A binder to this site on a bacterial phosphonate metabolism protein has to cope with a chemically mixed surface. Acidic, basic and nonpolar side chains lie side by side across helices, strands and loops, and any charge that loses its surrounding water needs a partner in return. The binder here is a nanobody (VHH), and each trial mutates the current lead, meaning the best design so far. All structures and binding outcomes are computed predictions, not measurements.

Target sequence: MRLALYAAPPADHPLAEKTALWLSNPPPLAGFSAETLHALTADPRHYGFHATLKAPFALAAGATPDLVIDAARRFALHRAAPPPLTLTVRALGPFLALVPPAPVPAIDALAAGCLRSFEPFRAPSDPADLARRRAAGLTPSQDAHLARWGYPYVLGDYRFHMTLSGPLIDADRREALSRALAEWLAPALAIPVSFRDLCVFGQDDRATPFSLVARLPFGG

Starting nanobody: EVQLVESGGGVVQPGGSLRLSCAASGFTFSDEFMYWYRQAAGIERELIARISPDGTTNYVDSVKGRFTISRDNSENTMYLQMNSLRAEDTGLYYCAKAEDPDGNPEGLIWGQGTLVTVSS

In silico complex, binder last:
């Protein structure tokens, strides 16, 4: 059992319906067939459309999903929702994602708060897992984060994003798809997104998709 | 250390078959999305097939019906069965995985590639 803390668009925002369609049954765009786009969206479809606040973690001994949900409810109750975000389609290396055009301190603070407040629920890191992540070529700050928090892309190394595709290597086709997808999403993206809930997602075992376990409204 | 090592490439006539292997080490293979890419001369690498941890497969149009991706989690190995090969399938075939799309969305890890040549 692993849990994660995510943000997701509220159900009443047009982006929720448009991204669900994009991931499950994408229309043909930018010279890609619908079938090819279905293949290119398979990975984000497996995880569900989300932004990570705290990356997936195994539960410490004595921790349960109900205890994490109770803590998430209290955490959210005592925090305001972040201000509404404007999101744009961008390439992040070979991947397409929705990102804010500039860093958003309120989101970074929320992610940092999730990291710190839920650390007691995280199982200790396996030394083999630490060695594996270090082999990926971590910066000194990422290495220190891995040692302290069990995950390297946190705090100053955190990047808010919502993945729209698996990797697409051809830069010209990726750019063409990025433009076409931005146009197709434009009416929804014109409305800033209010991430009003802290979402707890769970995975029964590592082969299965993550699914929503609880939505906890932020207080005020 | 994370390693992906492809094998099984070679020379084959049109209409023939090959089976490629990707031996993986240094990570929990059963947890990972895995990909096959190919690179023909003068073209960027292109996705051809992917397989999820649960065994769900997806293919691009150009190979669907001819190629089959599979995995053996007990052997930490991914396969690509290529049937009805055509001259346009000639190229360098790579296996790949994402490093961590949630944390490092720009990271991909590649094997060194195995060459497939389809010629009469």
């Amino acid at each position: 059992m692993r849990l994660a803390l995510y943000a997701a668009p509220p159900a009443d925002h047009p982006l929720a319906e448009k991204t669900a369609l994009w991931l499950s049954n994408p229309p043909p765009l930018a010279g890609f067939s619908a079938e090819t786009l279905h293949a290119l969206t398979a990975d984000p479809r497996h995880y569900g459309f989300h932004a990570t606040l705290k990356a997936p973690f195994a539960l410490a001994a004595g921790a349960t999903p109900d205890l994490v949900i109770d803590a998430a409810r209290r955490f959210a109750l005592h925090r305001a929702a972040p201000p509404p975000l404007t999101l744009t389609v961008r390439a992040l290396g070979p991947f397409l994602a929705l990102v804010p055009p500039a860093p958003v301190p309120a989101i970074d603070a929320l992610a940092a708060g999730c990291l710190r407040s839920f650390e007691p629920f995280r199982a200790p890191s396996d030394p083999a897992d630490l060695a594996r992540r270090r082999a990926a070529g971590l910066t000194p700050s990422q290495d220190a984060h891995l040692a302290r928090w069990g995950y390297p892309y946190v705090l100053g190394d955190y990047r808010f994003h919502m993945t729209l595709s698996g990797p697409l290597i051809d830069a010209d086709r990726r750019e063409a798809l990025s433009r076409a997808l931005a146009e197709w999403l434009a009416p929804a993206l014109a409305i800033p997104v209010s991430f009003r809930d802290l979402c707890v997602f769970g995975q029964d075992d590592r082969a299965t998709p993550f699914s929503l376990v609880a939505r906890l409204p932020f207080g005020g | 250390e994370v390693q992906l090592v492809e094998s099984g490439g070679g020379v084959v006539q049109p209409g023939g078959s090959l089976r490629l292997s990707c031996a993986a080490s240094g990570f929990t293979f059963s947890d990972e999305f895995m990909y096959w890419y190919r690179q023909a001369a003068g073209i960027e690498r292109e996705l051809i097939a992917r397989i999820s941890p649960d065994g769900t497969t997806n293919y691009v149009d150009s190979v669907k019906g001819r190629f089959t991706i599979s995995r053996d989690n007990s052997e930490n190995t991914m396969y690509l069965q290529m049937n009805s090969l055509r001259a346009e399938d000639t190229g360098l075939y790579y296996c790949a995985k994402a490093e961590d799309p949630d944390g490092n969305p720009e990271g991909l890890i590649w094997g060194q590639g195995t060459l497939v040549t389809v010629s009469s």

Residues are numbered sequentially along each chain, not by an antibody scheme.

## Trial 1: Leu108 to Asp

The binder's Leu108, in CDR3, becomes Asp. The starting design has no reliably modelled position on the target, so the leucine's contacts are unknown. With this mutation, the binder is predicted to bind less tightly, and Leu108 stays. The variant cannot be placed with confidence either, so no contact explains the drop.

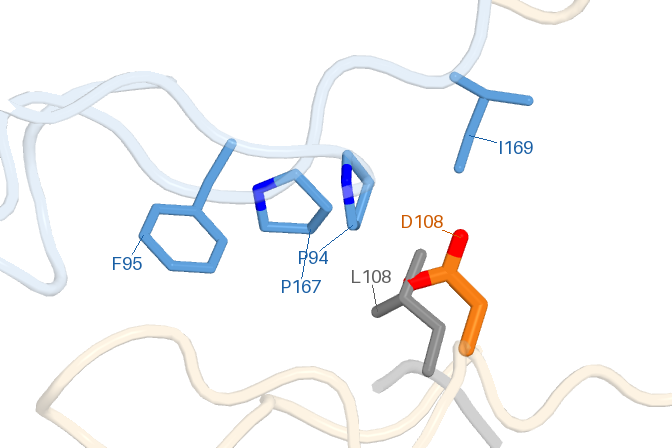
Binder Leu108 to Asp beside target Pro94, Phe95, Pro167 and Ile169, with the old side chain gray, the new one orange and target residues blue. The close-ups each come from a single predicted structure, whose polar contacts are dashed; the text follows the consensus of the predictions, so the two can differ.

## Trial 2: Gly103 to Trp

Gly103 to Trp puts the largest side chain at a binder CDR3 position with no known contacts. Were the binder to take it on, the expected result would be little change in binding. The modelled tryptophan rests against target Asp43, Phe95, Thr163 and Gly166, but added contact alone does not make a better design, and Gly103 is kept.

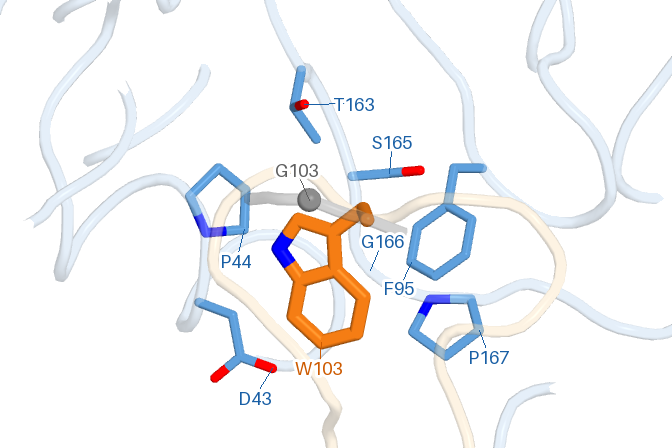
Binder Gly103 to Trp near target Asp43, Phe95, Thr163 and Gly166, with the old binder laid onto the new pose.

## Trial 3: Asn58 to Tyr

In the binder's CDR2, Asn58, whose partners are likewise undefined, becomes Tyr. Judged against the current lead, the mutation leaves predicted binding about the same. The aromatic ring does not settle the nanobody into a dependable pose and is not carried forward.

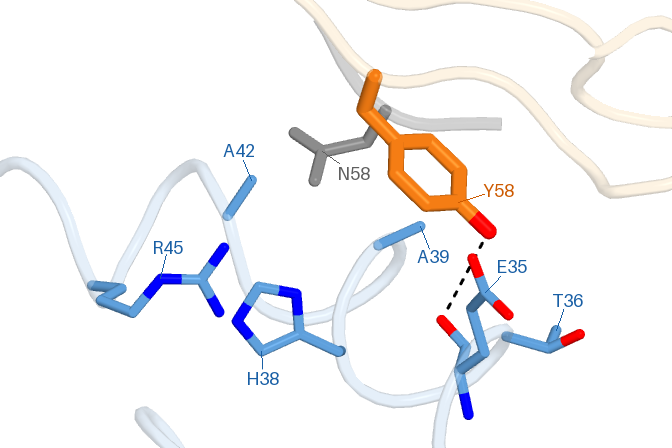
Binder Asn58 to Tyr with target Glu35, Thr36, His38, Ala39, Ala42 and Arg45.

## Trial 4: Tyr35 to Phe

Tyr35 to Phe removes a hydroxyl from the binder's CDR1, again with no assignable contacts. The prediction flags a possible affinity loss, so Tyr35 stays. A lost hydrogen bond is a plausible cause, though neither design is placed well enough to show one.

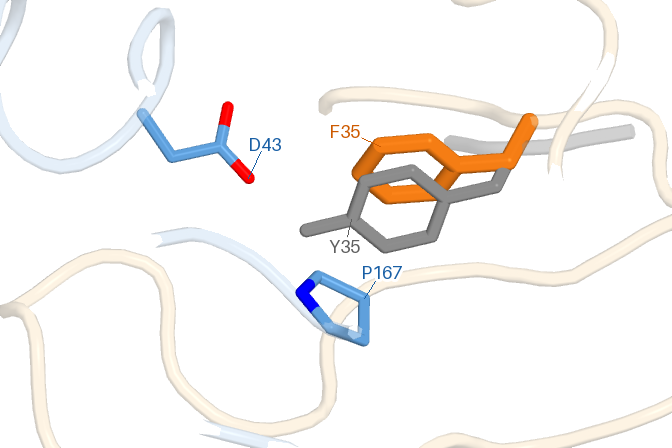
Binder Tyr35 to Phe with target Asp43 and Pro167.

## Trial 5: Asp100 to Ile

Asp100 to Ile swaps an acid in the binder's CDR3, its partners unknown, for a branched hydrocarbon. With this mutation, the modelled binder appears to hold the target less tightly, and Asp100 is retained. The position may need charge or polarity, but the pose remains too uncertain to say.

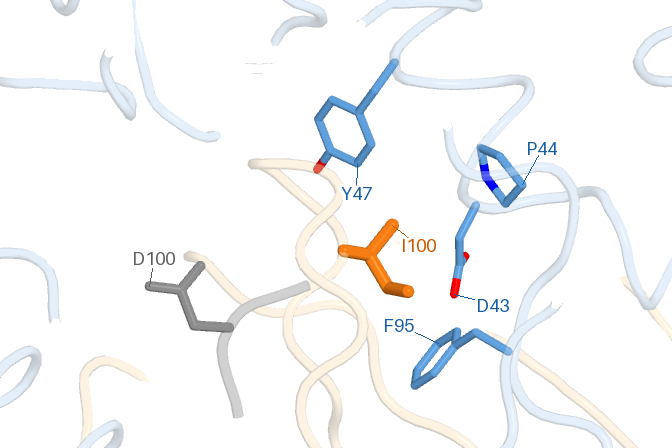
Binder Asp100 to Ile near target Asp43, Pro44, Tyr47 and Phe95, with the old binder laid onto the new pose.

## Trial 6: Glu99 to Lys

Glu99 to Lys reverses a charge in the binder's CDR3, where the glutamate has no established contacts. Were the binder to adopt it, the predicted result would be a large improvement in binding. This variant becomes the current lead.

The nanobody now has a defined pose, with Lys99 against target Ala136. That part of the target also carries Arg132 and Arg133, so simple charge attraction is a poor explanation. Lysine's long aliphatic stem may suit the alanine, and its charge may ease repulsion within a binder loop that also holds Asp100, Asp102 and Glu106.

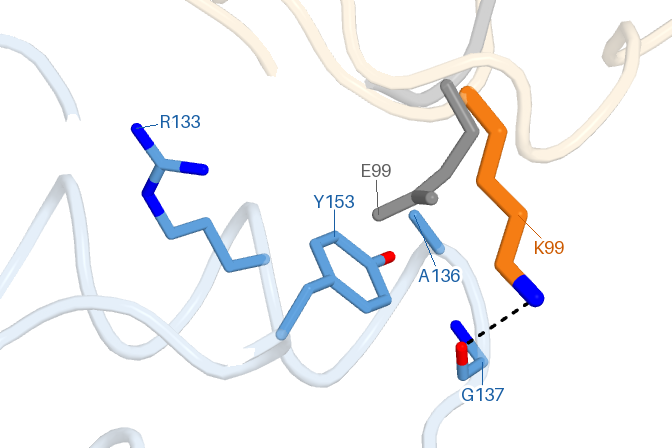
Binder Glu99 to Lys with target Arg133, Ala136, Gly137 and Tyr153.

## Trial 7: Asp54 to Lys and Leu108 to Tyr

The binder takes Asp54 to Lys in CDR2 together with Leu108 to Tyr in CDR3. Asp54 only grazes target Ala207, while Leu108 lies against target Pro167. Judged against the current lead, the pair confers diminished predicted binding, and neither is kept.

Lys54 packs against target Ala207. Tyr108 keeps Pro167, adds Phe95 and hydrogen-bonds to target Asp43, and binder Leu47 reaches target Ala39. However, binder Phe33 loses its packing with target Asp43, as does binder Pro101 with target Arg133. The new contacts may come at the expense of the surrounding fit, but neither mutation can be blamed alone.

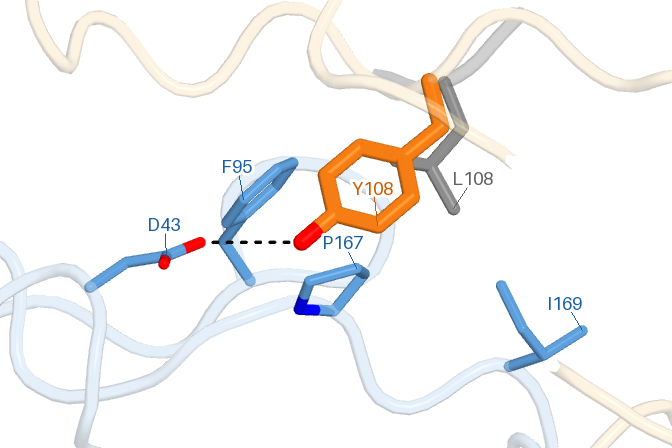
Binder Leu108 to Tyr with target Asp43, Phe95, Pro167 and Ile169.

## Trial 8: Ala98 to Leu

Ala98 to Leu enlarges a binder CDR3 residue that has no consistent contact with the target. The prediction flags a possible affinity gain, and the mutation joins Lys99 in the current lead.

Leu98 reaches target Phe95 and Pro167. Elsewhere, binder Leu47 gains contact with target Ala39, and binder Pro101 leaves target Arg133. Both shifts also occur in trial 7, so the likelier source of the gain is leucine covering a nonpolar patch that alanine is too short to reach.

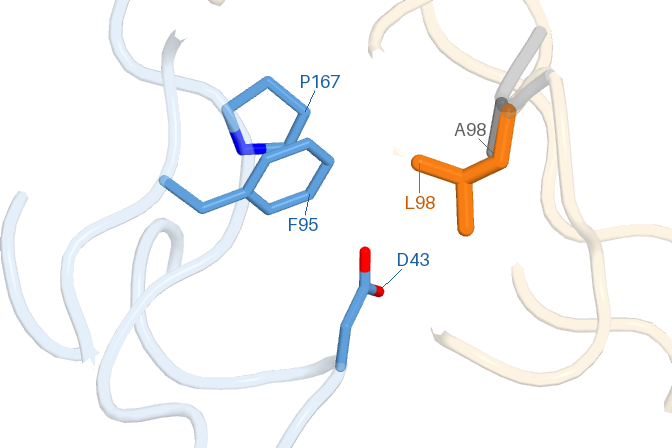
Binder Ala98 to Leu with target Asp43, Phe95 and Pro167.

## Trial 9: Phe27 to Ser and Phe33 to Ala

Phe27 to Ser and Phe33 to Ala remove two rings from the binder's CDR1. Phe27 leans on target Arg132, and Phe33 on target Asp43, His46 and Tyr47. With both mutations, the binder is predicted to bind more tightly, and both enter the current lead.

Ser27 just brushes target Ala128, and Ala33 scarcely reaches Asp43. Binder Thr28 now packs against Ala128 and binder Asp61 hydrogen-bonds to target Ser33, although binder Lys97 comes close to the similarly charged Arg132. Less bulk may let the nanobody seat better, or relieve the Asp43 carboxylate of a nonpolar neighbour. The two mutations' contributions cannot be separated.

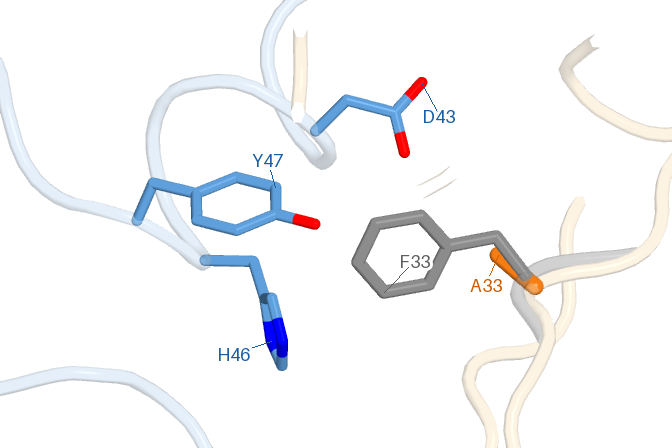
Binder Phe33 to Ala with target Asp43, His46 and Tyr47.

## Trial 10: Gly107 to Ile

The binder's Gly107, in CDR3, lightly touches target Pro94 and Phe95 and here becomes Ile. Were the binder to take on this mutation, the computed result would be a large loss of binding. Gly107 stays.

Ile107 finds no steady partner. Binder Asp102 gains hydrogen bonds to target Tyr47, and binder Glu106 meets Phe95. Meanwhile, binder Leu98 loses both Phe95 and its backbone hydrogen bond to target Arg132, and binder Asp100 loses its hydrogen bond to target Tyr151. Glycine probably permits a loop shape that a bulky residue disturbs.

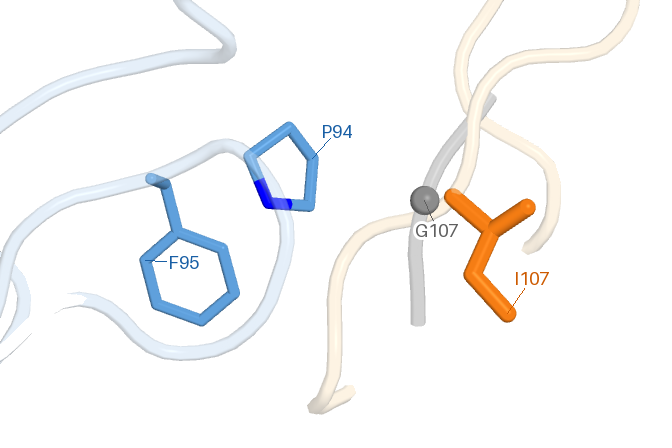
Binder Gly107 to Ile with target Pro94 and Phe95.

## Trial 11: Glu32 to Gln and Arg50 to Gly

The binder takes Glu32 to Gln in CDR1 and Arg50 to Gly in CDR2. Glu32 forms a salt bridge with target Arg132, while Arg50 forms one with target Asp43 and rests on Ala42. Judged against the current lead, the pair weakens predicted binding and is dropped.

Gln32 hardly reaches Arg132, and Gly50 has no lasting contact. Binder Asp31 takes over the bridge to Arg132, and binder Pro53 and Asp54 gain contacts with target His46 and Ala207, respectively. However, binder Thr28 leaves target Ala128, and Leu98 loses its backbone bond to Arg132. Removing two charge pairs likely outweighs the replacements, though the cost of each is unknown.

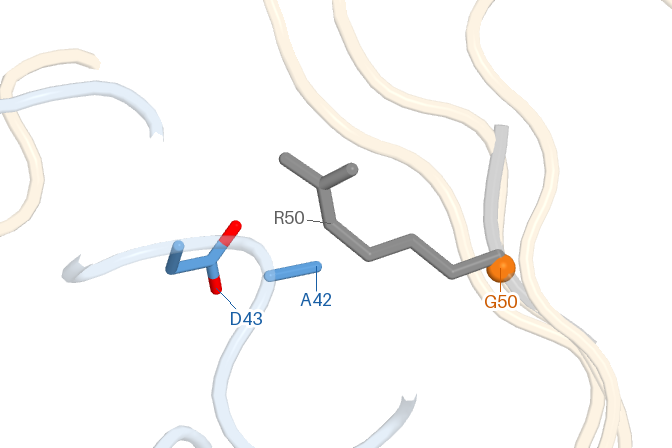
Binder Arg50 to Gly with target Ala42 and Asp43.

## Trial 12: Asp54 to Leu

Asp54 to Leu alters a binder CDR2 residue that skims target Ala207 and Pro209. The prediction flags it as possibly neutral for affinity, and the current lead stands. Leu54 packs against target Ala207 and Thr208, but binder Asp61 leaves target Glu35 and binder Leu98 loses its bond to target Arg132. Binder Lys97 also moves away from that arginine, so gains and losses may cancel.

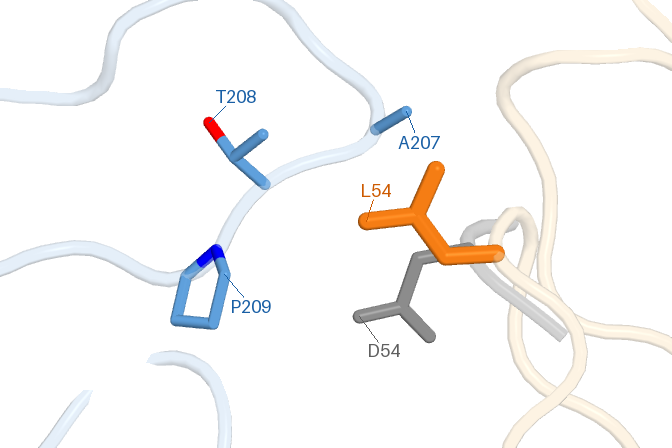
Binder Asp54 to Leu with target Ala207, Thr208 and Pro209.

## Trial 13: Asp54 to Ser

The same binder Asp54, at the fringe of target Ala207 and Pro209, becomes Ser. With this mutation, the binder is expected to bind about as tightly, and Asp54 is kept. Ser54 only grazes Ala207 and other contacts hold, suggesting that the negative charge here contributes little.

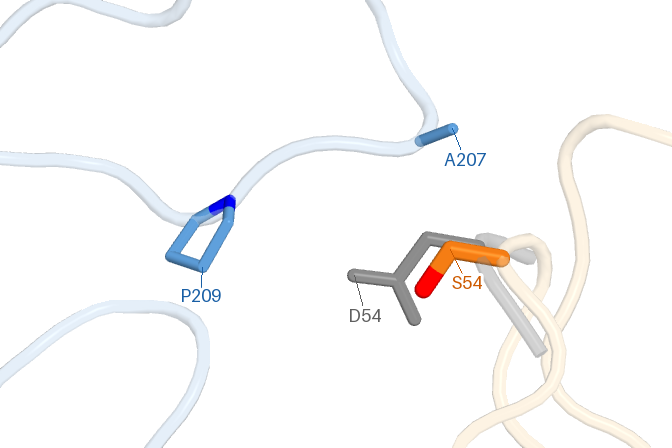
Binder Asp54 to Ser with target Ala207 and Pro209.

## Trial 14: Asn58 to Val

The binder's CDR2 residue Asn58, which in the current lead sits against target Ala39, becomes Val. Were the binder to adopt it, the predicted result would be essentially unchanged binding, so Asn58 stays. Valine makes the same contact, which apparently does not depend on the amide.

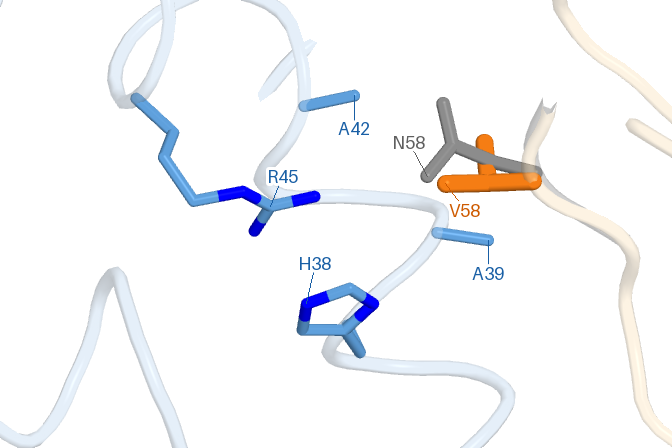
Binder Asn58 to Val with target His38, Ala39, Ala42 and Arg45.

## Trial 15: Gly107 to Tyr

Gly107 to Tyr adds a ring where the binder's CDR3 brushes target Pro94 and Phe95. Judged against the current lead, it confers greatly diminished predicted binding, and Gly107 is retained.

Tyr107 still only brushes those residues. Binder Tyr35 gains target Pro167 and binder Asp102 hydrogen-bonds to target Tyr47, but binder Leu98 loses Pro167 and its backbone bond to target Arg132. Isoleucine also dislodges Leu98, which supports the inference that bulk at 107 distorts the loop.

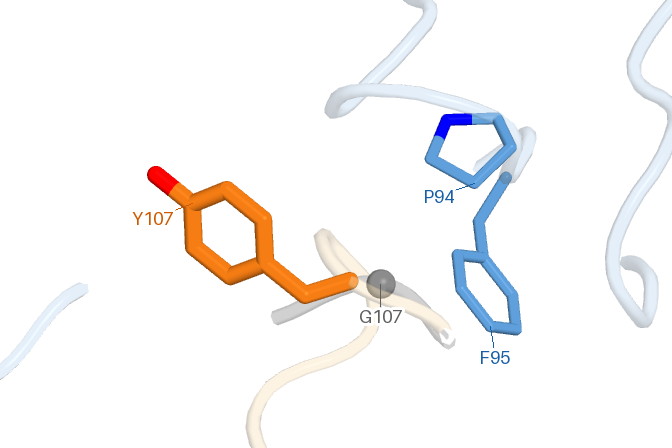
Binder Gly107 to Tyr with target Pro94 and Phe95.

## The resulting design and what the target wants

The best design is that of trial 9, carrying Phe27 to Ser, Phe33 to Ala, Ala98 to Leu and Glu99 to Lys. It is predicted to bind far better than the start, with a confidently modelled interface.

Final nanobody: EVQLVESGGGVVQPGGSLRLSCAASGSTFSDEAMYWYRQAAGIERELIARISPDGTTNYVDSVKGRFTISRDNSENTMYLQMNSLRAEDTGLYYCAKLKDPDGNPEGLIWGQGTLVTVSS

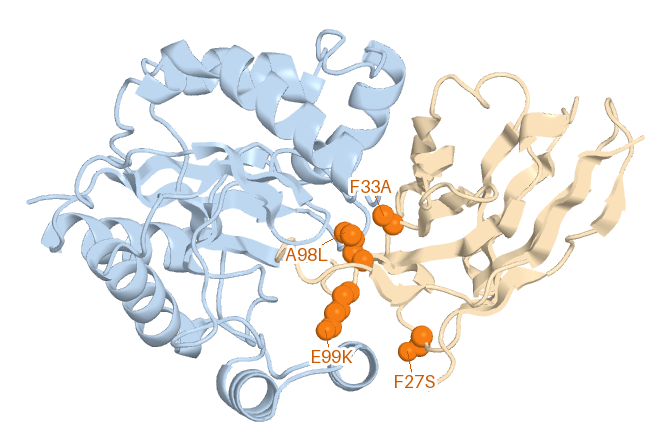
The whole final complex, with the target pale blue, the binder pale orange and side chains that differ from the start as orange spheres.

The predictions favor an interface built around CDR3. Binder position 99 does much better as lysine than as glutamate, lying along target Ala136 and hydrogen-bonding to the Gly137 backbone. Leucine at 98 covers target Phe95 and Pro167, with binder Leu108 also on Pro167. Framework residues Tyr37, Arg45 and Trp110 extend this packing onto target Ile169.

Around that patch, the models favor polar partners for the target's charges. Binder Glu32 pairs with target Arg132, Asp100 with Arg133, and Asp102 with Arg2 and Arg133. Target Asp43 takes a salt bridge from binder Arg50 and a hydrogen bond from binder Tyr35. Small residues at binder positions 27 and 33, tested only together, are preferred to two phenylalanines, while 54 and 58 tolerate the single mutations tried without benefit.

The predictions argue against removing the Tyr35 hydroxyl, making Asp100 nonpolar, placing an acid at 108, or giving up Glu32 and Arg50 together. Above all, they favor keeping glycine at binder position 107, where both bulky replacements cost far more than their new contacts return.